Nanobody replacements against a DUF2577 domain-containing protein

The target was a DUF2577 domain-containing protein from Betaproteobacteria.

Target sequence: MESFKLSGQEGLIGTTIQIVIDKEAWLTRNKFEISSDFVGFIPKDALGARGKADEDKYPARGVPVDFDYGIVQSKCDIATRSSGVMRPRDNSGMSKFLKYSNAKIGDVVCITKTGERSFKIALVRR

Starting nanobody, numbered sequentially rather than by an antibody scheme: QVQLQESGGGTVQPGGSLKLSCSAAPETTIRFFIMGWFRQAPGQEREFVAGIVLVVDFRYYADSVKGRFTISRDNAMNAVYLQMNSVKAEDTAVYYCAAARRGTNLANLKSYDYWGQGTQVTVSS

Modelled complex:
């Protein structure tokens, strides 16, 4: 699966990033992560520290954004490692999404930017 | 090979309406992720008109057509439509349908792998 990065266009409304579920740990923990390659996709002020070790680079919390998972909506910042690896901070919304969609290895998490601070998430089967 | 086919182009008066259609052949098994409409007037670069992210049913429009044009799709078919209302002389162009299995941005030409041949829309008095 090929991802496509465009300088200066990652943050534009209508952009979709695709995240292949290729780790069993994501399914057992009901979480997914967003590669640091997509940092431009997220509003800069939404990036908060994942943990205390990351507070050198990120504030303890970012300004929240809206995630529409379909079956559940969530408003939270982005928990970010110093490496730039990101995930929505609200574990509950992400977990419900993965469980209810019955996510499996090879499935693709699609995240579409629908507004400056809003995103829709869907699962596409392999 | 995927082949997209546009239809519905023609001549329309300013303020009038026209509906464009685009479909892939019925035997096509490719599941598109995005579909969109672009247009090109003589001497101009091809520009985005409207697009849809199919899996989330998210529809997005160029500012120049927002409120006047509507993109829609047929869930039973690999088809997308562009309803053009309140047309203006500036809407005169060849309209192209586009699709991709994977695309990062609806408005970026490079996100699309499959293109139709184009259909002429002419807005004249």
């Amino acid at each position: 699966m090929e991802s496509f990065k465009l300088s200066g266009q990652e943050g534009l409304i209508g952009t979709t990033i695709q995240i292949v579920i290729d780790k069993e740990a994501w399914l057992t923990r009901n979480k997914f992560e967003i590669s640091s390659d997509f940092v431009g996709f997220i509003p800069k002020d939404a990036l908060g520290a994942r943990g205390k070790a990351d507070e050198d680079k990120y504030p303890a919390r970012g300004v929240p954004v809206d995630f529409d998972y379909g079956i559940v909506q969530s408003k939270c910042d982005i928990a970010t490692r110093s490496s730039g690896v990101m995930r929505p901070r609200d574990n509950s919304g992400m977990s419900k999404f993965l469980k209810y969609s019955n996510a499996k290895i090879g499935d693709v998490v699609c995240i579409t930017k629908t507004g400056e601070r809003s995103f829709k998430i869907a699962l596409v089967r392999r | 090979q995927v082949q997209l086919q546009e239809s519905g182009g023609g001549t329309v008066q300013p303020g009038g309406s026209l509906k464009l259609s685009c479909s892939a052949a019925p035997e096509t098994t490719i599941r598109f992720f995005i579909m969109g409409w672009f247009r090109q007037a003589p001497g101009q670069e091809r520009e985005f008109v409207a697009g849809i992210v199919l899996v989330v049913d998210f529809r997005y429009y160029a500012d120049s057509v927002k409120g006047r044009f509507t993109i829609s799709r047929d869930n039973a078919m690999n088809a997308v439509y562009l309803q053009m209302n309140s047309v203006k002389a500036e809407d005169t162009a060849v309209y192209y349908c586009a699709a991709a299995r994977r695309g990062t941005n609806l408005a970026n030409l490079k996100s699309y792998d499959y293109w139709g041949q184009g259909t002429q829309v002419t807005v004249s008095s």

All structures and effects on binding described here were computed, not measured at the bench.

The first mutant carried Phe58→Ile in the binder's CDR2, where the phenyl ring had rested against target Ile13, Gly14, Thr112 and Thr114. It scored below the starting design, which remained the running best. The mutant could not be placed reliably on the target, so there were no new contacts to inspect. Isoleucine is also hydrophobic, but it is smaller and branches near the backbone, and it probably could not cover this patch as a flat ring did.

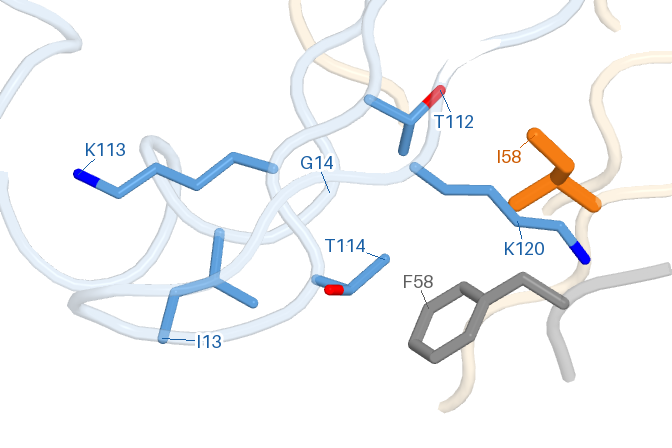
Phe58→Ile, with the old side chain in gray, the new one in orange, and target residues including Ile13, Gly14, Thr112 and Thr114 in blue. Throughout, dashed lines are the polar contacts of just the one model drawn; the text goes by what most predictions agree on, which may be fewer bonds.

In the same loop, Val56→Ser replaced a side chain that lay against target Thr112 and Lys120. The score fell below that of the starting design, and the binding mode became uncertain. Although threonine and lysine are polar, they offer a methyl group and a run of methylenes to a nonpolar neighbor. Valine likely used those surfaces, which a small hydroxyl side chain would cover poorly.

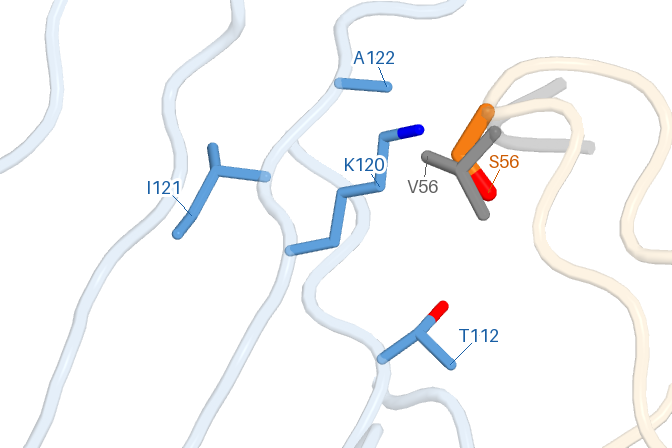
Val56→Ser beside target Thr112, Lys120, Ile121 and Ala122.

Gly103→Lys added a long, charged side chain at a CDR3 position that had only grazed target Thr16 and Gln18. This mutant scored below the running best and gave no dependable model of the complex. The faint original contacts did not explain the loss. The loop may have needed glycine's backbone freedom, or may have had no room for lysine.

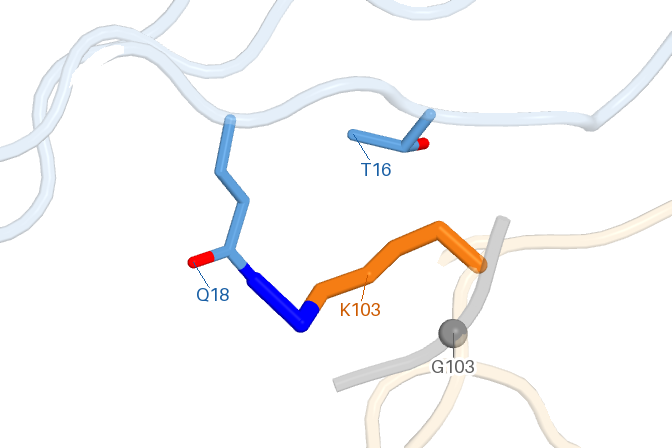
Gly103→Lys near target Thr16 and Gln18.

Back in CDR2, Tyr60→Arg exchanged a ring that leaned on target Ile13 for a flexible, positive side chain. The result came in below the starting design. Where the arginine would sit was unclear, but its charged tip was plausibly a poorer partner for isoleucine than the face of an aromatic ring.

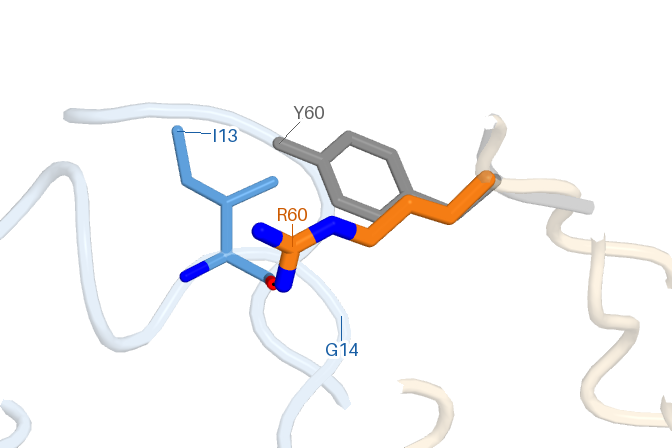
Tyr60→Arg with target Ile13 and Gly14.

Thr104→Gln altered a CDR3 residue whose backbone was hydrogen bonded to the backbone of target Thr16. The mutant scored above the starting design and became the running best. Gln104 kept that bond, touched target Phe4 and Leu6, and hydrogen bonded to the backbone of target Lys5. Elsewhere, binder Val56 gained a backbone hydrogen bond to target Lys120. The longer side chain may have helped by reaching the target's N-terminal segment while leaving the main-chain pairing intact.

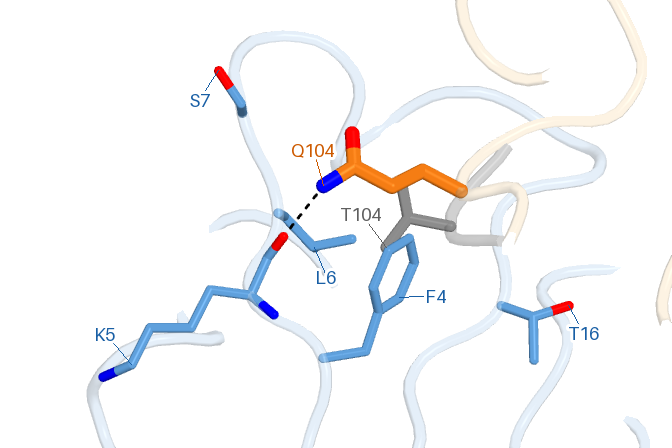
Thr104→Gln among target Phe4, Lys5, Leu6, Ser7 and Thr16.

With Gln104 carried forward, the next replacement was Val55→Arg, at a CDR2 residue nestled against target Ala122 and Val124. It scored far below the running best, and no trustworthy arrangement of the two proteins emerged. Those target side chains are small and nonpolar, so arginine probably brought both too much bulk and a charge that they could not compensate.

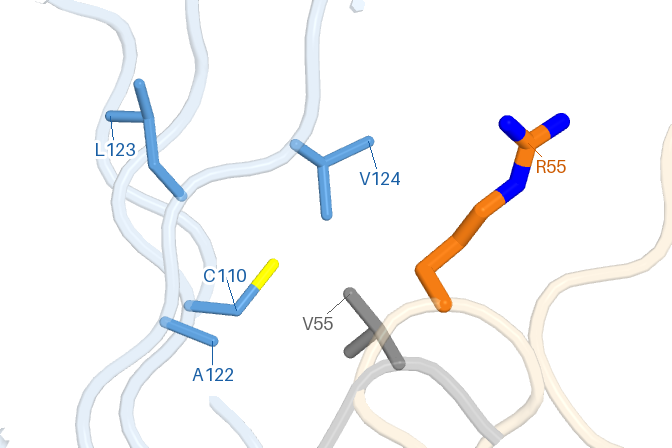
Val55→Arg beside target Cys110, Ala122, Leu123 and Val124.

Tyr60→Asp put a short acidic side chain in place of the binder ring that contacted target Ile13. The score dropped far below that of the running best, with the nanobody's position left unresolved. Since both a positive and a negative replacement had lost ground here, the sign of the charge was unlikely to be the main issue. The simpler inference was that Ile13 favored a broad, largely nonpolar neighbor.

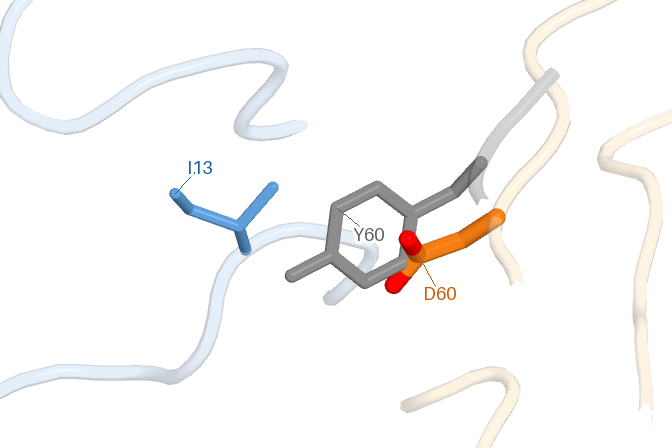
Tyr60→Asp next to target Ile13.

Phe58→Leu changed the CDR2 ring that, in the running best, covered target Ile13, Thr112 and Thr114. This mutant landed far below the running best and had no well-defined docking. Neither leucine nor isoleucine had stood in for phenylalanine, which suggested that hydrophobicity alone was insufficient and that the ring's size or flatness mattered.

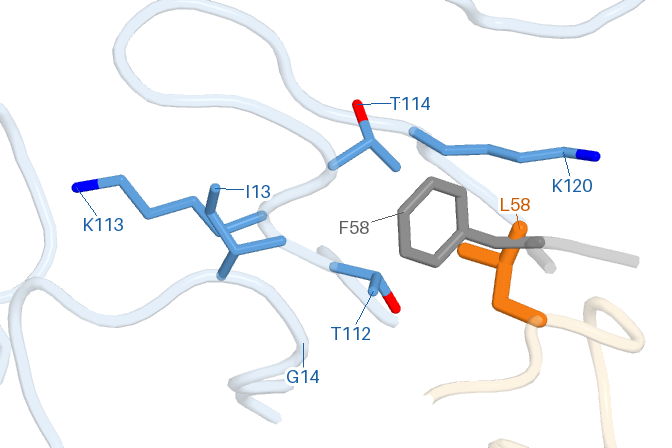
Phe58→Leu with target residues including Ile13, Thr112 and Thr114.

In CDR3, Leu106→Tyr enlarged a residue that shared a main-chain hydrogen bond with target Gly14. It scored far below the running best. The predicted complex was too uncertain to read contacts from. Tyrosine can make the same backbone bond in principle, but its large, rigid ring may have kept the two chains from approaching closely enough.

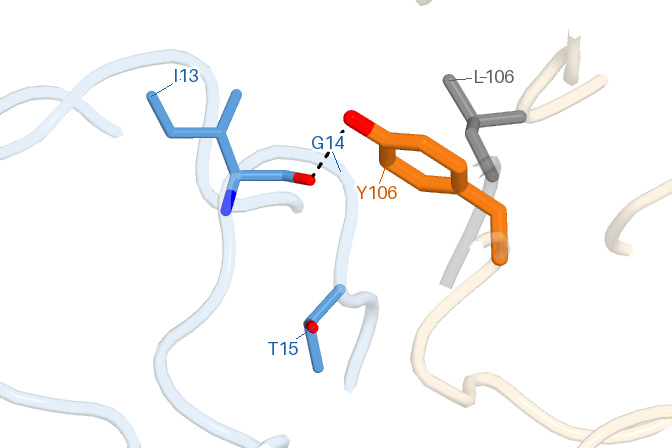
Leu106→Tyr alongside target Ile13, Gly14 and Thr15.

Arg101→Thr shortened and neutralized a CDR3 residue that had no consistent contact with the target. The mutant scored above the running best, so Thr101 was kept along with Gln104. The threonine made no lasting contact either, but the nanobody shifted on the target. Binder Val53 now met target Gly14 and Thr112, and binder Gly103 took over from Gln104 the backbone bond to target Thr16. Binder Val56 lost a contact with target Ala122, and binder Asn105 lost its hydrogen bond to target Thr15. The benefit was presumably indirect, perhaps through the shape of CDR3, though this mix of gains and losses did not settle the cause.

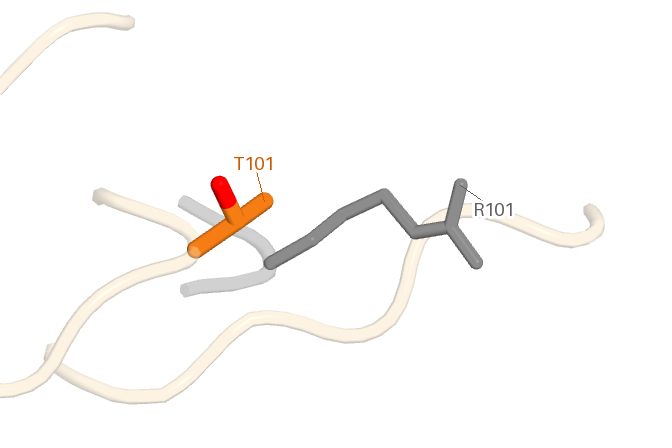
Arg101→Thr, with no target residue close enough to be drawn.

Leu106→Val was then made in the shifted complex, where the leucine lay against target Gly14 and its backbone bonded to that of target Ile13. This one scored far above the running best and took its place. Val106 still touched Gly14, and its backbone bond now went to Gly14 too. The bond to target Thr16 passed from binder Gly103 back to Gln104. Binder Asn105 traded a hydrogen bond to the backbone of target Gly11 for one to that of Ile13 and settled against Gly14, which binder Val53 no longer touched. Valine is compact and favors an extended backbone, so it probably helped CDR3 line up along the target strand. That reading also fitted the poor showing of the bulkier tyrosine.

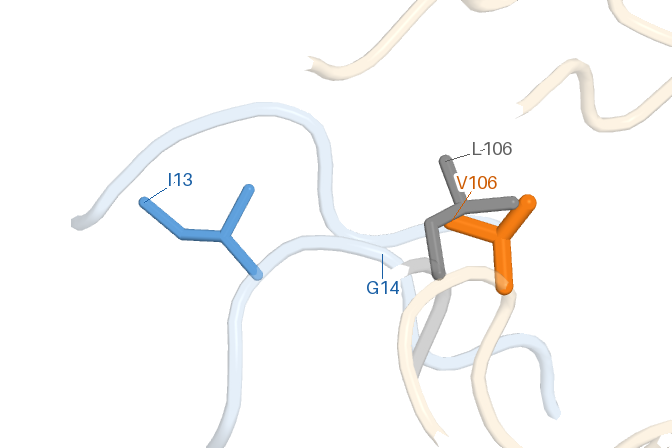
Leu106→Val beside target Ile13 and Gly14.

On the design now carrying Thr101, Gln104 and Val106, Leu109→Arg introduced a charge at a CDR3 position without any persistent target contact. It scored about level with the running best and was not kept. Arginine found no regular partner on the target either, which likely explained why so large a chemical change mattered so little.

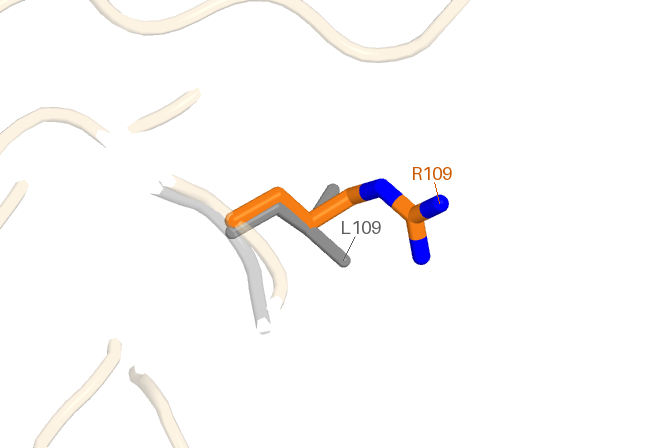
Leu109→Arg, with no target residue within drawing distance.

Arg102→Gly removed a CDR3 side chain that had touched target Gln18 in the starting design but held no stable contact in the running best. The score was essentially unchanged, and Arg102 stayed. Glycine did not engage the target, and the arginine had apparently been contributing little to predicted binding by this stage.

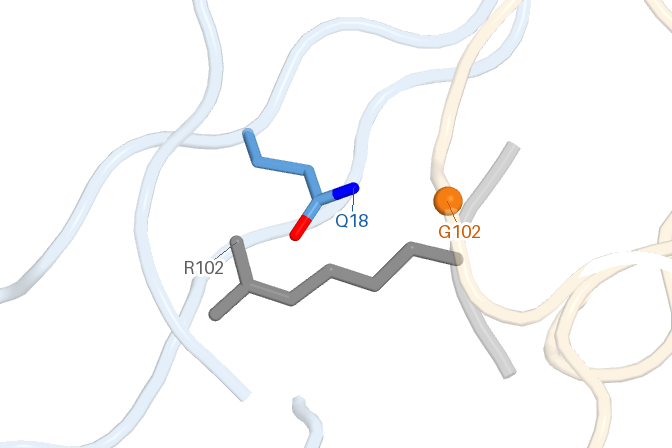
Arg102→Gly near target Gln18.

Asp57→Gly took away a CDR2 side chain at a position that only brushed target Lys120. The mutant scored far below the running best and could not be docked with any certainty. So slight a contact did not account for the drop. Asp57 sat between binder Val56 and Phe58, and glycine may have loosened the loop that presented them. Losing a longer-range attraction to the lysine could also have contributed.

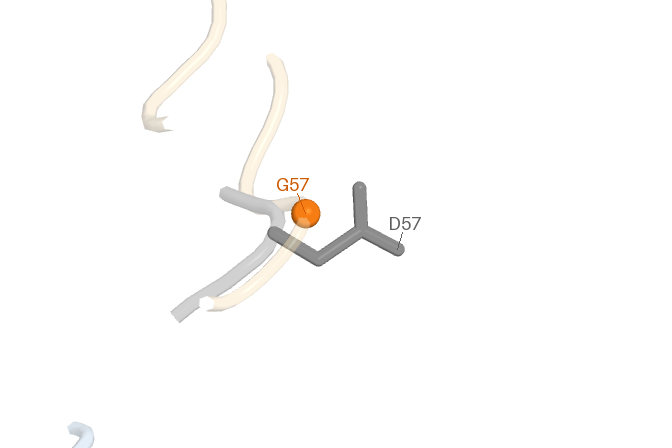
Asp57→Gly laid onto the earlier design's pose, with no target residue near enough to be drawn.

Gln104→Asn shortened the binder's amide side chain by one methylene. In the running best, the glutamine's only steady contact was its backbone bond to target Thr16. The two designs scored about the same, and Gln104 was retained. Asn104 preserved that bond and touched target Phe4. Glutamine's full reach therefore seemed unnecessary in this background, and its earlier advantage over threonine may have owed something to the amide or to the loss of branching near the backbone.

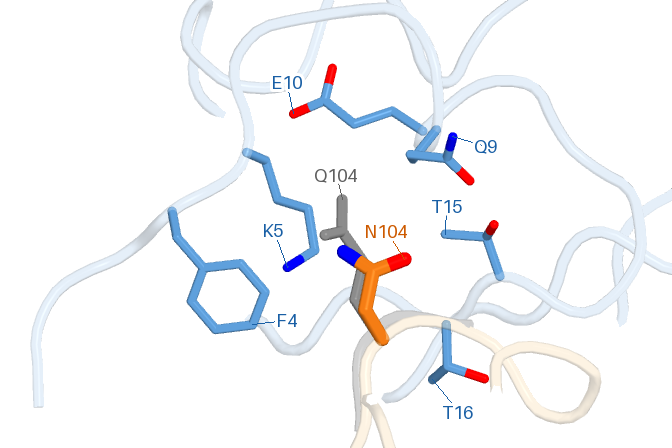
Gln104→Asn among target Phe4, Lys5, Gln9, Glu10, Thr15 and Thr16.

The best design overall combined Arg101→Thr, Thr104→Gln and Leu106→Val, all in CDR3. It scored far above the starting nanobody, and its interface was predicted with confidence.

Final sequence: QVQLQESGGGTVQPGGSLKLSCSAAPETTIRFFIMGWFRQAPGQEREFVAGIVLVVDFRYYADSVKGRFTISRDNAMNAVYLQMNSVKAEDTAVYYCAAATRGQNVANLKSYDYWGQGTQVTVSS

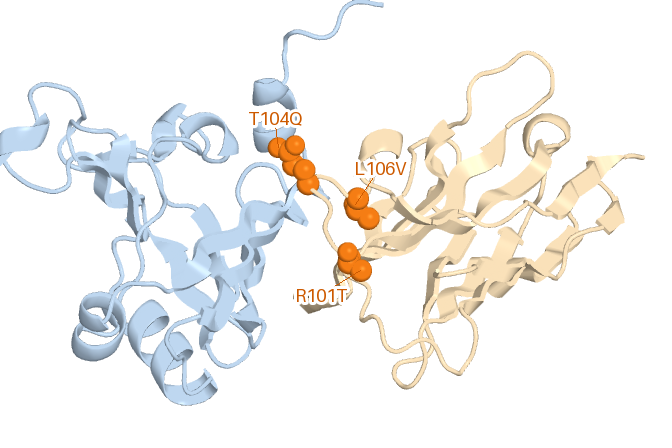
The whole final complex, with the target in pale blue, the binder in pale orange and the side chains that differ from the start as orange spheres.

For this target, the predictions favored a binder that laid nonpolar side chains across the target's strands and the adjoining Ile13. Compact ones suited binder Val55, against target Cys110 and Val124, and binder Val56, against target Thr112 and Lys120. Aromatic rings were preferred at binder Phe58, over target Ile13, Thr112 and Thr114, and at Tyr60, also on Ile13. Binder Phe33 contacted target Thr16 and Cys110 but was never varied.

The predictions also favored a CDR3 paired backbone to backbone with the target, through binder position 104 to Thr16 and position 106 to Gly14. Either glutamine or asparagine served at 104, valine did best at 106, and threonine was preferred to arginine at 101, away from direct contact. Binder Asn105 added hydrogen bonds to target Ile13 and Thr15, and binder Asn108 to target Gln9, though neither was tested. Positions 102 and 109 each tolerated the one replacement tried. The changes to avoid, by these predictions, were charge at 55 or 60, serine at 56, aliphatic substitutes for the ring at 58, glycine at 57, lysine at 103 and a bulky ring at 106.